# Designing a minibinder for a Deinococcus RNA-binding protein

The target was an RNA-binding protein from Deinococcus, possibly just one domain of it.

Target sequence: MTDNPKGELIARLSAEGRPPEFRVEESGPPHAPSFQAQVWSGGEVLGHGRGSSKREAERLAAEEALGRQSPDTGIGAVMPASWPIYPGVLAEALAVADERAALDAPLPQVAADAAGLYRELLAQLGHQPGSEPEKQ

The binder was a helical miniprotein of 77 residues.

Starting sequence: HEESEEEESEEERRLRRIRRIYLIAYVMMLLLVRNGYSLEEVYSFARAIERRYGPEIPRLSLYYRYLFVREWRRRNQ

Here is the predicted structure of the unmutated complex.
């Protein structure tokens, strides 16, 4: 039971009246496909997963939705697409995060730390999600 | 020469850090695509990284561009 995160997620959310829906997209050439899964509930994406098979992608997406996360979840949670990209500021946030990080820190963790720092800087400057330049 | 790593010059340390920065930037670019940012937004970030650190490792810069074009095509095929 507990070794099946997809099954556990389905059971949990169905009991709450909001069963999940897994959406999987295949990409890449036929001899080296990549599968990207999203788990949806109530119109929201709860998790993402990527793998060399549909099953693996769904498993990872369910693990994220259950809070058993990979580091990739941190960026998704910290930087939804509604936040603007100021390329120079984001590059500086990455440089600072790298300076703070141990040399053996996992690269996705450093990227997530950079995204968190970037959002904190934007918030301190008065930016908010969805209020950003829609034009040039 | 390549077998010995015991003494690294200051320049070699700097280049190693720049290579690490490029790899972290690559991870960031992939996560931005996954989170719905446009390819143009992602490329503008990549260019800011290259401007800050220069083209000291051009093979890494071409690698980022190739990977993003390949991934974008796969997602839009």
């Amino acid at each position: 039971m507990t070794d099946n995160p997809k099954g556990e997620l389905i059971a949990r959310l169905s009991a709450e009246g909001r069963p999940p829906e897994f959406r999987v997209e295949e990409s890449g050439p036929p001899h080296a496909p990549s599968f990207q899964a999203q788990v949806w509930s109530g119109g929201e994406v709860l998790g993402h997963g990527r793998g060399s098979s549909k099953r693996e992608a769904e498993r990872l997406a369910a693990e994220e939705a259950l809070g058993r996360q990979s580091p990739d979840t941190g960026i998704g949670a910290v930087m939804p697409a509604s936040w603007p990209i100021y390329p120079g500021v984001l590059a500086e946030a990455l440089a600072v995060a790298d300076e703070r990080a141990a040399l053996d820190a996992p690269l996705p963790q450093v990227a997530a730390d950079a995204a968190g720092l970037y959002r904190e800087l934007l918030a301190q400057l008065g930016h908010q999600p969805g209020s950003e330049p829609e034009k040039q | 020469h390549e077998e010995s790593e015991e003494e690294e010059s200051e320049e070699e340390r700097r280049l190693r850090r720049i290579r690490r920065i490029y790899l972290i930037a690559y991870v960031m670019m992939l996560l931005l695509v996954r989170n719905g940012y446009s390819l143009e937004e992602v490329y503008s970030f990549a260019r800011a990284i290259e401007r800050r650190y220069g083209p000291e490792i051009p093979r890494l810069s071409l690698y980022y561009r190739y990977l993003f074009v390949r991934e974008w095509r796969r997602r839009n095929q």

The site centered on the target's helical stretches from Pro87 to Glu99 and from Leu107 to Ala114, along with the preceding loop. The binder's first two helices lay against it.

All structures were computed, and all effects on binding were inferred from those models rather than measured. Each candidate was built on, and compared with, the best design so far, called the template. Replaced residues always belong to the binder.

## 1. Leu23 to Lys

Leu23, in helix 1, rested against target Leu107. Change: Leu23 to Lys. Predicted effect on the binder's hold: tighter. Lysine kept that contact, the binder shifted, and its Arg20 settled against target Asp98. Lysine's hydrocarbon stem probably served for packing while its charged tip faced water. This candidate became the template.

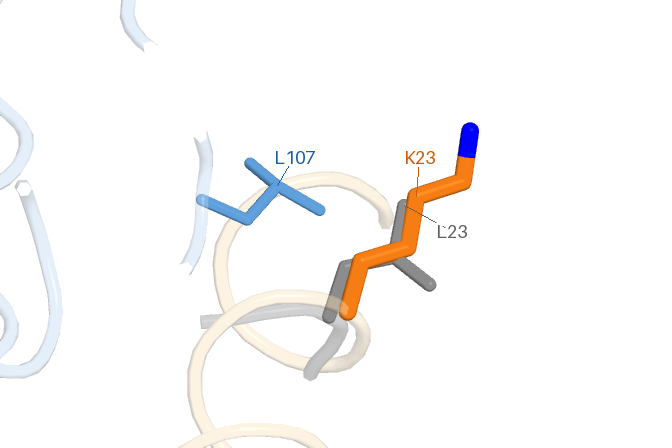
Leu23 to Lys beside target Leu107, with the old side chain gray, the new one orange and target residues blue. These views use one predicted model apiece and draw its polar contacts as dashes; some don't hold up in repeat predictions, and the text doesn't count them.

## 2. Leu32 to Met and Asn35 to Asp

In helix 1, Leu32 grazed target Met79, Ile85 and Leu90, while Asn35 brushed the target loop around Ile75. Modeling suggested that, with both replacements, the binder retained its affinity. Methionine packed against target Ile85 and Leu90, and aspartate only skimmed target Ala77. Binder Tyr37 lost its packing with target Trp83, perhaps offsetting any gain. The template stayed.

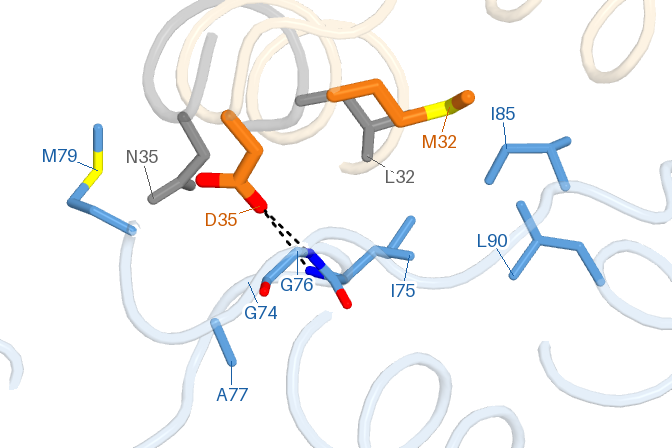
Leu32 to Met and Asn35 to Asp near target Ala77, Ile85 and Leu90.

## 3. Met28 to Ala and Leu30 to Ile

In helix 1, Met28 lay against target Leu90 and Ala111, and Leu30 scarcely reached target His48. The predicted effect of the pair on binding was a large reduction. No reliable complex emerged. Alanine may have left a hydrophobic hollow unfilled, although the two replacements were not separated.

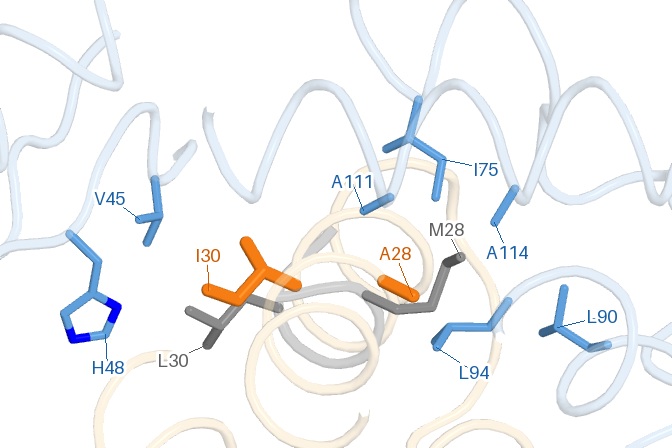
Met28 to Ala and Leu30 to Ile near target His48, Leu90 and Ala111.

## 4. Ile21 to Leu and Phe68 to Ile

Ile21, in helix 1, contacted target Leu94 and Asp98; Phe68, in helix 3, contacted target Gln36. When we introduced both replacements, the model showed looser binding. Leucine added target Ala95, but the smaller Ile68 found no steady partner. Binder Arg20 and Tyr37 also lost packing with target Asp98 and Trp83, respectively, and these losses plausibly outweighed the gain.

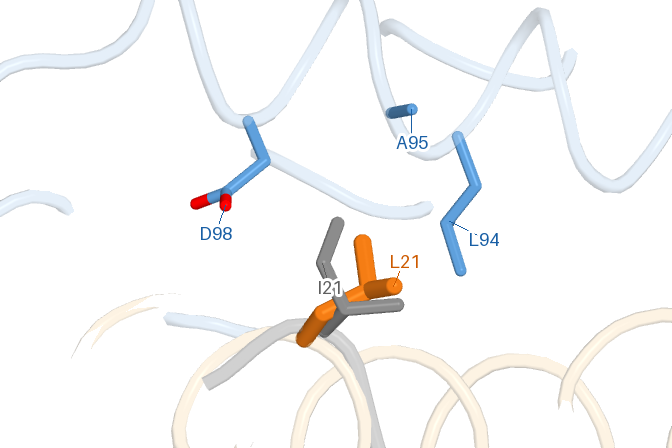
Ile21 to Leu beside target Leu94, Ala95 and Asp98.

## 5. Ile24 to Met and Tyr64 to His

Ile24, in helix 1, nestled among target Leu94, Asp98, Leu107, Val110 and Ala111. Tyr64, in helix 3, had no stable target contact. Predicted binding after these replacements deteriorated sharply. The binder could not be placed with confidence. Flexible methionine may fit this pocket less well than branched isoleucine, though histidine could also have disturbed the fold.

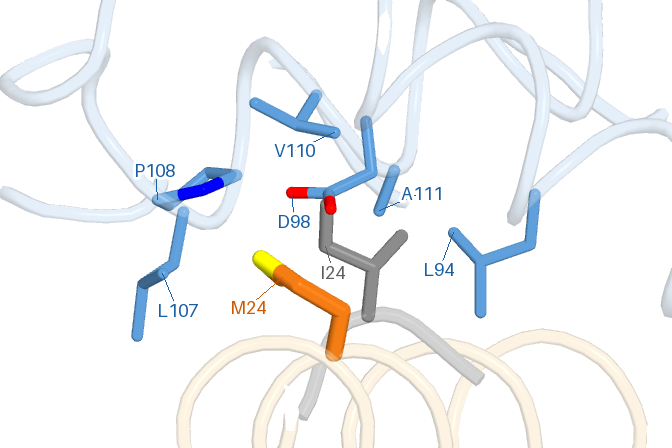
Ile24 to Met among target Leu94, Leu107, Val110 and Ala111.

## 6. Arg20 to Phe

Arg20, in helix 1, packed against target Asp98 and formed a salt bridge with it. Change: Arg20 to Phe. Predicted effect on the hold: much looser. Modeling gave no dependable arrangement. A phenyl ring cannot donate a hydrogen bond, so it probably left the carboxylate without a polar partner here.

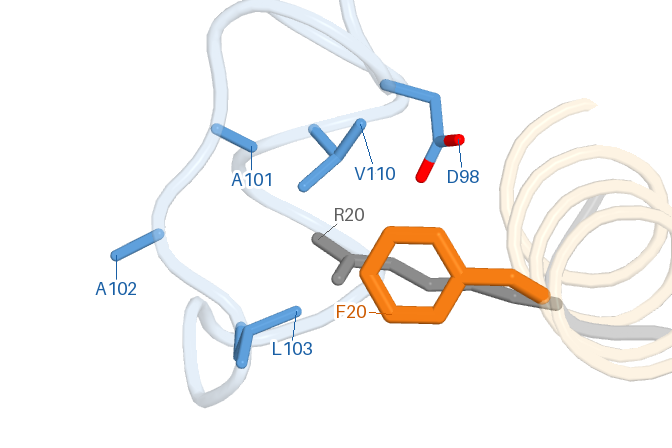
Arg20 to Phe near target Asp98 and Leu103.

## 7. Glu41 to Ala and Arg65 to Tyr

Glu41, in helix 2, grazed target Ile85, and Arg65, in helix 3, sat near the like-charged target Arg50. Modeling suggested that, upon both replacements, the binder lost affinity. Neither new residue held a steady contact, and binder Arg20 lost its packing on target Asp98. Any relief of charge repulsion was apparently insufficient.

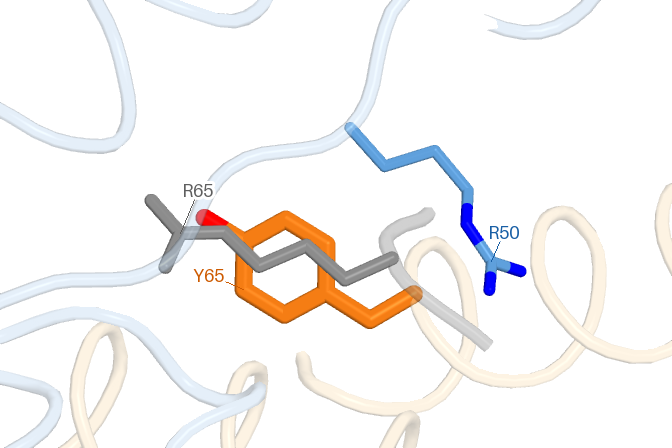
Arg65 to Tyr near target Arg50.

## 8. Met28 to Arg

Met28 still rested on target Leu90 and Ala111. The computed effect of arginine on binding was a steep reduction. No credible complex formed. This lone replacement showed the position's sensitivity, most likely because burying a charge among nonpolar side chains is costly.

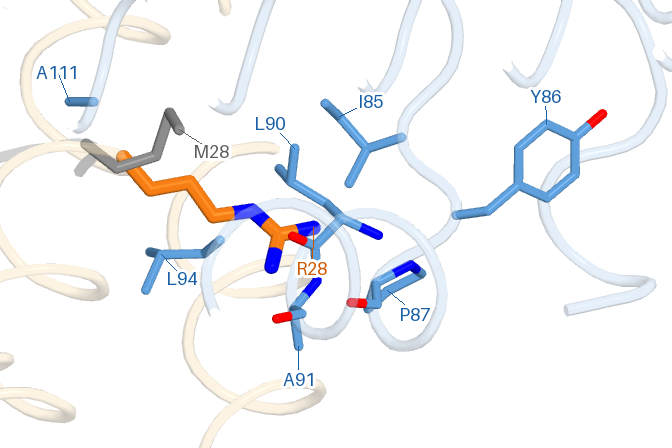
Met28 to Arg near target Leu90, Leu94 and Ala111.

## 9. Val27 to Ile and Ala46 to Leu

Val27, in helix 1, touched target Pro108 and Ala111; Ala46, in helix 2, had no lasting target contact. When we introduced the pair, the model showed tighter binding. Isoleucine also reached target Leu107, and binder Met28 gained target Leu94 and Ala114, although binder Tyr37 left target Met79. Fuller hydrophobic packing probably helped, but Leu46, still without a target partner, may have contributed through the fold. This candidate became the template.

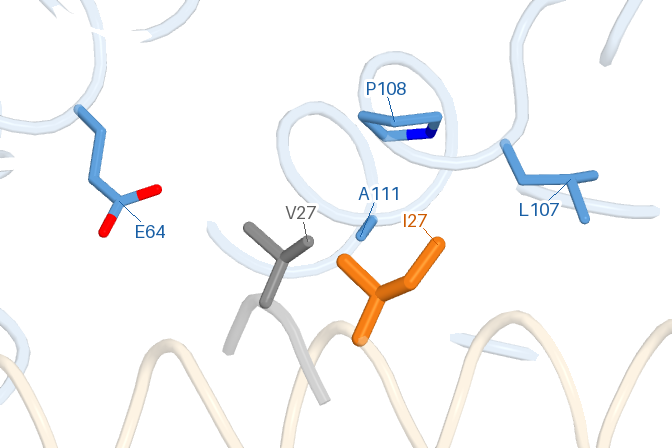
Val27 to Ile beside target Leu107, Pro108 and Ala111.

## 10. Arg20 to Gln

Arg20 now paired with target Asp98 and leaned on target Leu107. Predicted binding after its replacement with glutamine remained comparable. Glutamine kept the packing and hydrogen-bonded to the aspartate. Considered alongside phenylalanine, this suggested that a hydrogen-bond donor mattered more than charge. The template kept arginine.

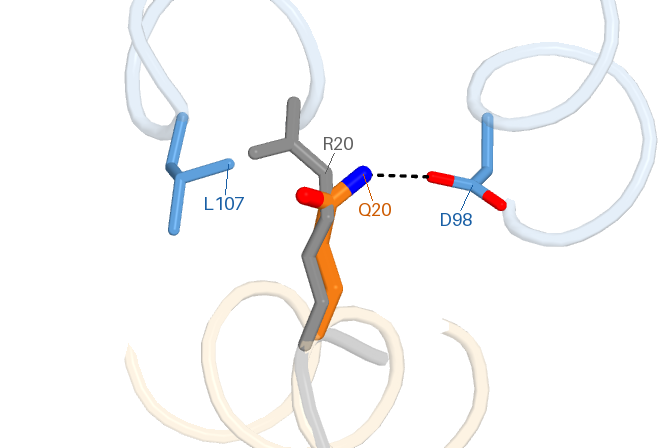
Arg20 to Gln beside target Asp98 and Leu107.

## 11. Ile24 to Val and Met28 to Arg

Ile24 and Met28 occupied adjoining target patches that shared Leu94 and Ala111. Change: valine and arginine, respectively. Predicted effect on the hold: far looser. No trustworthy placement was found. Arginine alone had done likewise on the earlier template, so valine's share could not be judged.

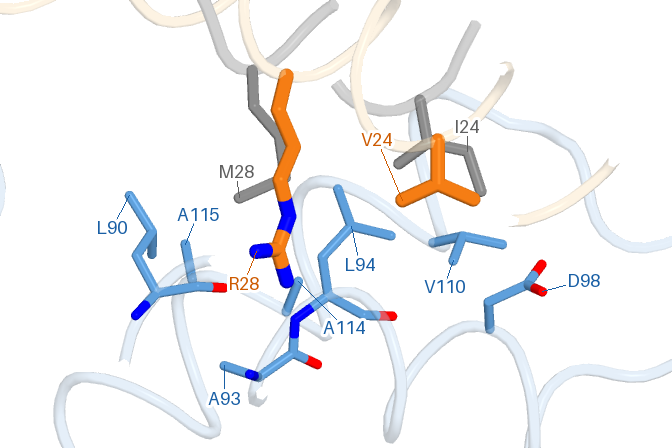
Ile24 to Val and Met28 to Arg near target Leu90, Leu94 and Val110.

## 12. Glu41 to Asp

Glu41 made only glancing contact with target Ile85. Modeling suggested that, with aspartate there, the binder kept its affinity. The shorter acid packed against that isoleucine as the binder shifted. Preserving the charge probably made this a mild replacement, and the template stood.

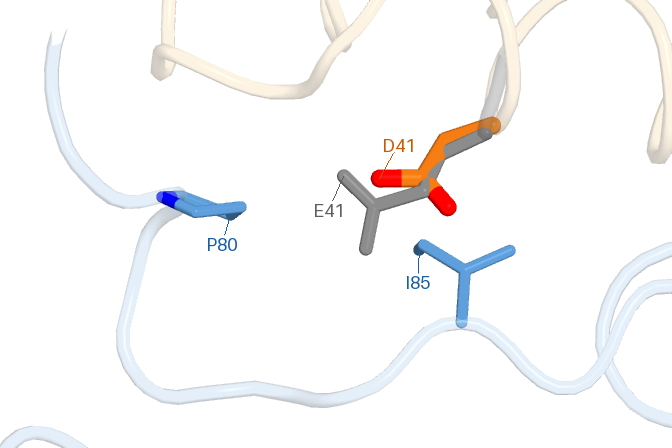
Glu41 to Asp near target Pro80 and Ile85.

## 13. Ile21 to Tyr and Ile24 to Val

Both isoleucines lay against target Leu94 and Asp98, with Ile24 extending to target Leu107, Val110 and Ala111. The predicted effect of these replacements was a large reduction in binding. Tyrosine gained target Ala95 and a hydrogen bond to the backbone of target Ala91, and binder Arg17 bonded to the backbone of target Asp98. However, valine lost target Asp98, and binder Ile27 lost target Pro108. The new bonds seemingly could not compensate for disturbed packing.

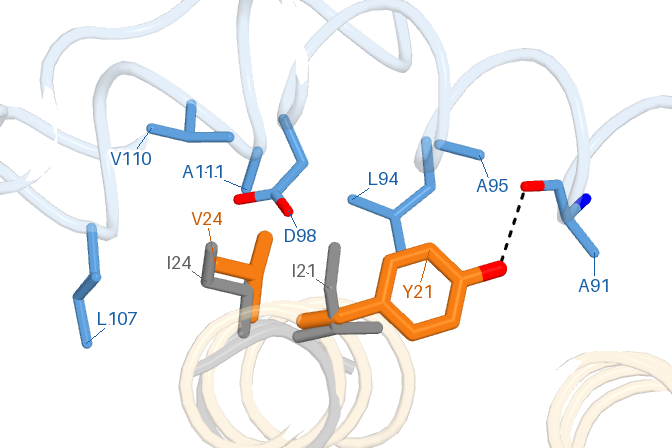
Ile21 to Tyr and Ile24 to Val near target Ala91, Leu94 and Asp98.

## 14. Tyr53 to Arg and Arg75 to Lys

Tyr53, in helix 2, brushed target Ala95; Arg75, in helix 3, had no steady target partner. When we introduced both replacements, the model showed looser binding. The new residues engaged the target no more than the old, while binder Arg52 gained contacts with target Gly88 and Ala91. The contacts did not explain the decline.

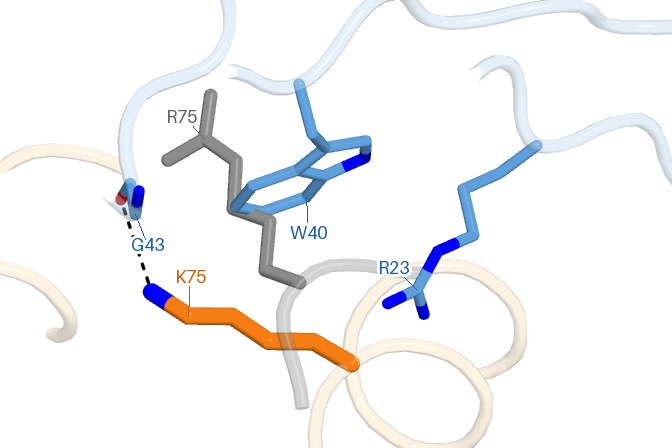
Arg75 to Lys near target Arg23, Trp40 and Gly43.

## 15. Ile24 to Tyr and Ile49 to Asn

Ile24 filled its pocket between target Leu94 and Leu107, and Ile49, in helix 2, covered target Ala91. Predicted binding after these replacements deteriorated greatly. The model settled on no convincing complex. Tyrosine may have crowded the pocket, and asparagine put a polar group against a nonpolar surface; either could have been responsible.

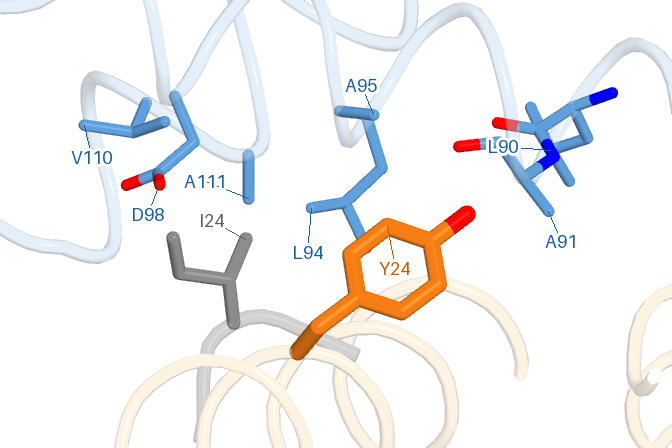
Ile24 to Tyr among target Leu94, Asp98, Val110 and Ala111.

## 16. Lys23 to Arg and Leu31 to Tyr

In helix 1, Lys23 rested on target Leu107, and Leu31 skimmed target Ala111. Change: arginine and tyrosine, respectively. Predicted effect on the hold: neither tighter nor looser. Arginine kept its packing and added a salt bridge to target Glu44, while tyrosine met target Ile75. Such peripheral contacts may be worth little. The template was unchanged.

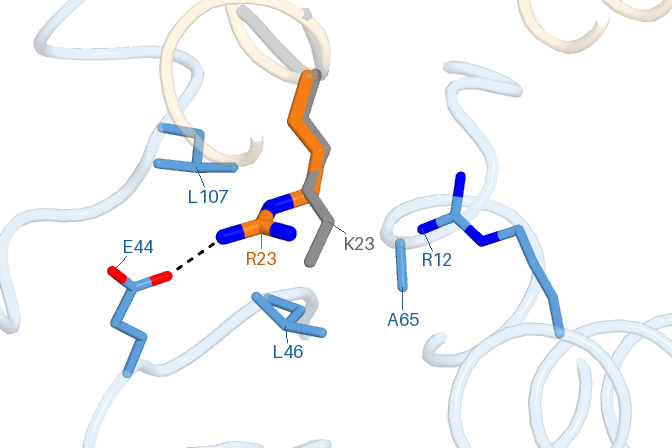
Lys23 to Arg near target Glu44 and Leu107.

## 17. Leu32 to Met and Tyr66 to Glu

Leu32 lightly touched target Ile85 and Leu90; Tyr66, in helix 3, had no stable target contact. Modeling suggested that, upon both replacements, the binder gained affinity. Methionine packed against target Ile85, while Glu66 found no steady partner. Binder Arg34 gained a backbone hydrogen bond to target Arg59, and binder Glu41 a salt bridge to target Arg50. These may explain the gain, but neither replacement can take sole credit, especially as Met32 had appeared in the neutral candidate 2. Both were kept.

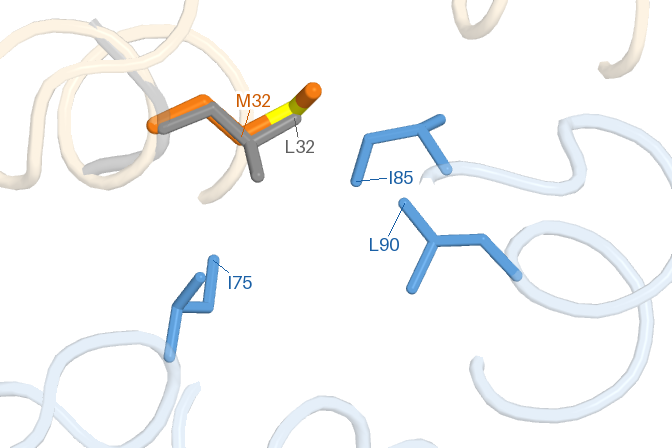
Leu32 to Met near target Ile75, Ile85 and Leu90.

## The resulting design and what the target wants

Candidate 17 was the best overall, with a confidently modeled interface and much stronger predicted binding than the starting design. It carried Lys23, Ile27, Met32, Leu46 and Glu66.

Final sequence: HEESEEEESEEERRLRRIRRIYKIAYIMMLLMVRNGYSLEEVYSFLRAIERRYGPEIPRLSLYYRELFVREWRRRNQ

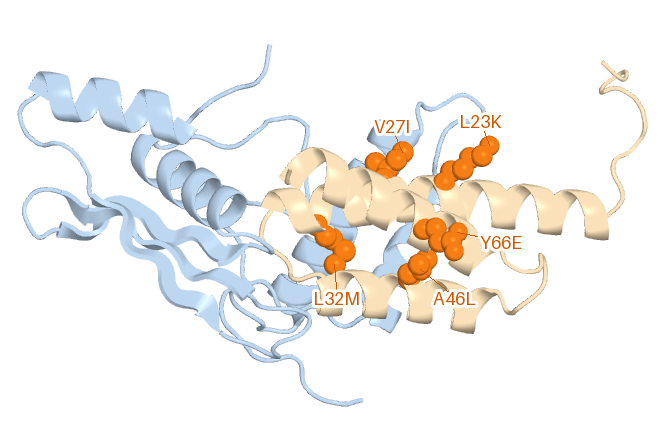
The final complex, with the target pale blue, the binder pale orange and side chains that differ from the start as orange spheres.

The predictions favored a nonpolar face on binder helix 1, with Ile21, Ile24, Ile27 and Met28 fitted against target Leu90, Leu94, Leu107, Val110 and Ala111. Beside it, position 20 suited a hydrogen-bond donor for target Asp98, either arginine or glutamine, and position 23 suited a long basic side chain over target Leu107.

Other contacts in the model extended this core. Binder Met32 and Tyr37 covered target Ile85, and binder Phe45 and Ile49 covered target Ala91. At the edges, binder Arg17, Glu41 and Arg52 formed salt bridges with target Asp98, Arg50 and Glu92, respectively.

The predictions argued most clearly against arginine at binder position 28 and phenylalanine at position 20. Every candidate that replaced Ile24 also fared much worse, although each carried a second replacement. Added contacts alone did not ensure a predicted gain, and every improvement left binder Ile21, Ile24 and Met28 in place.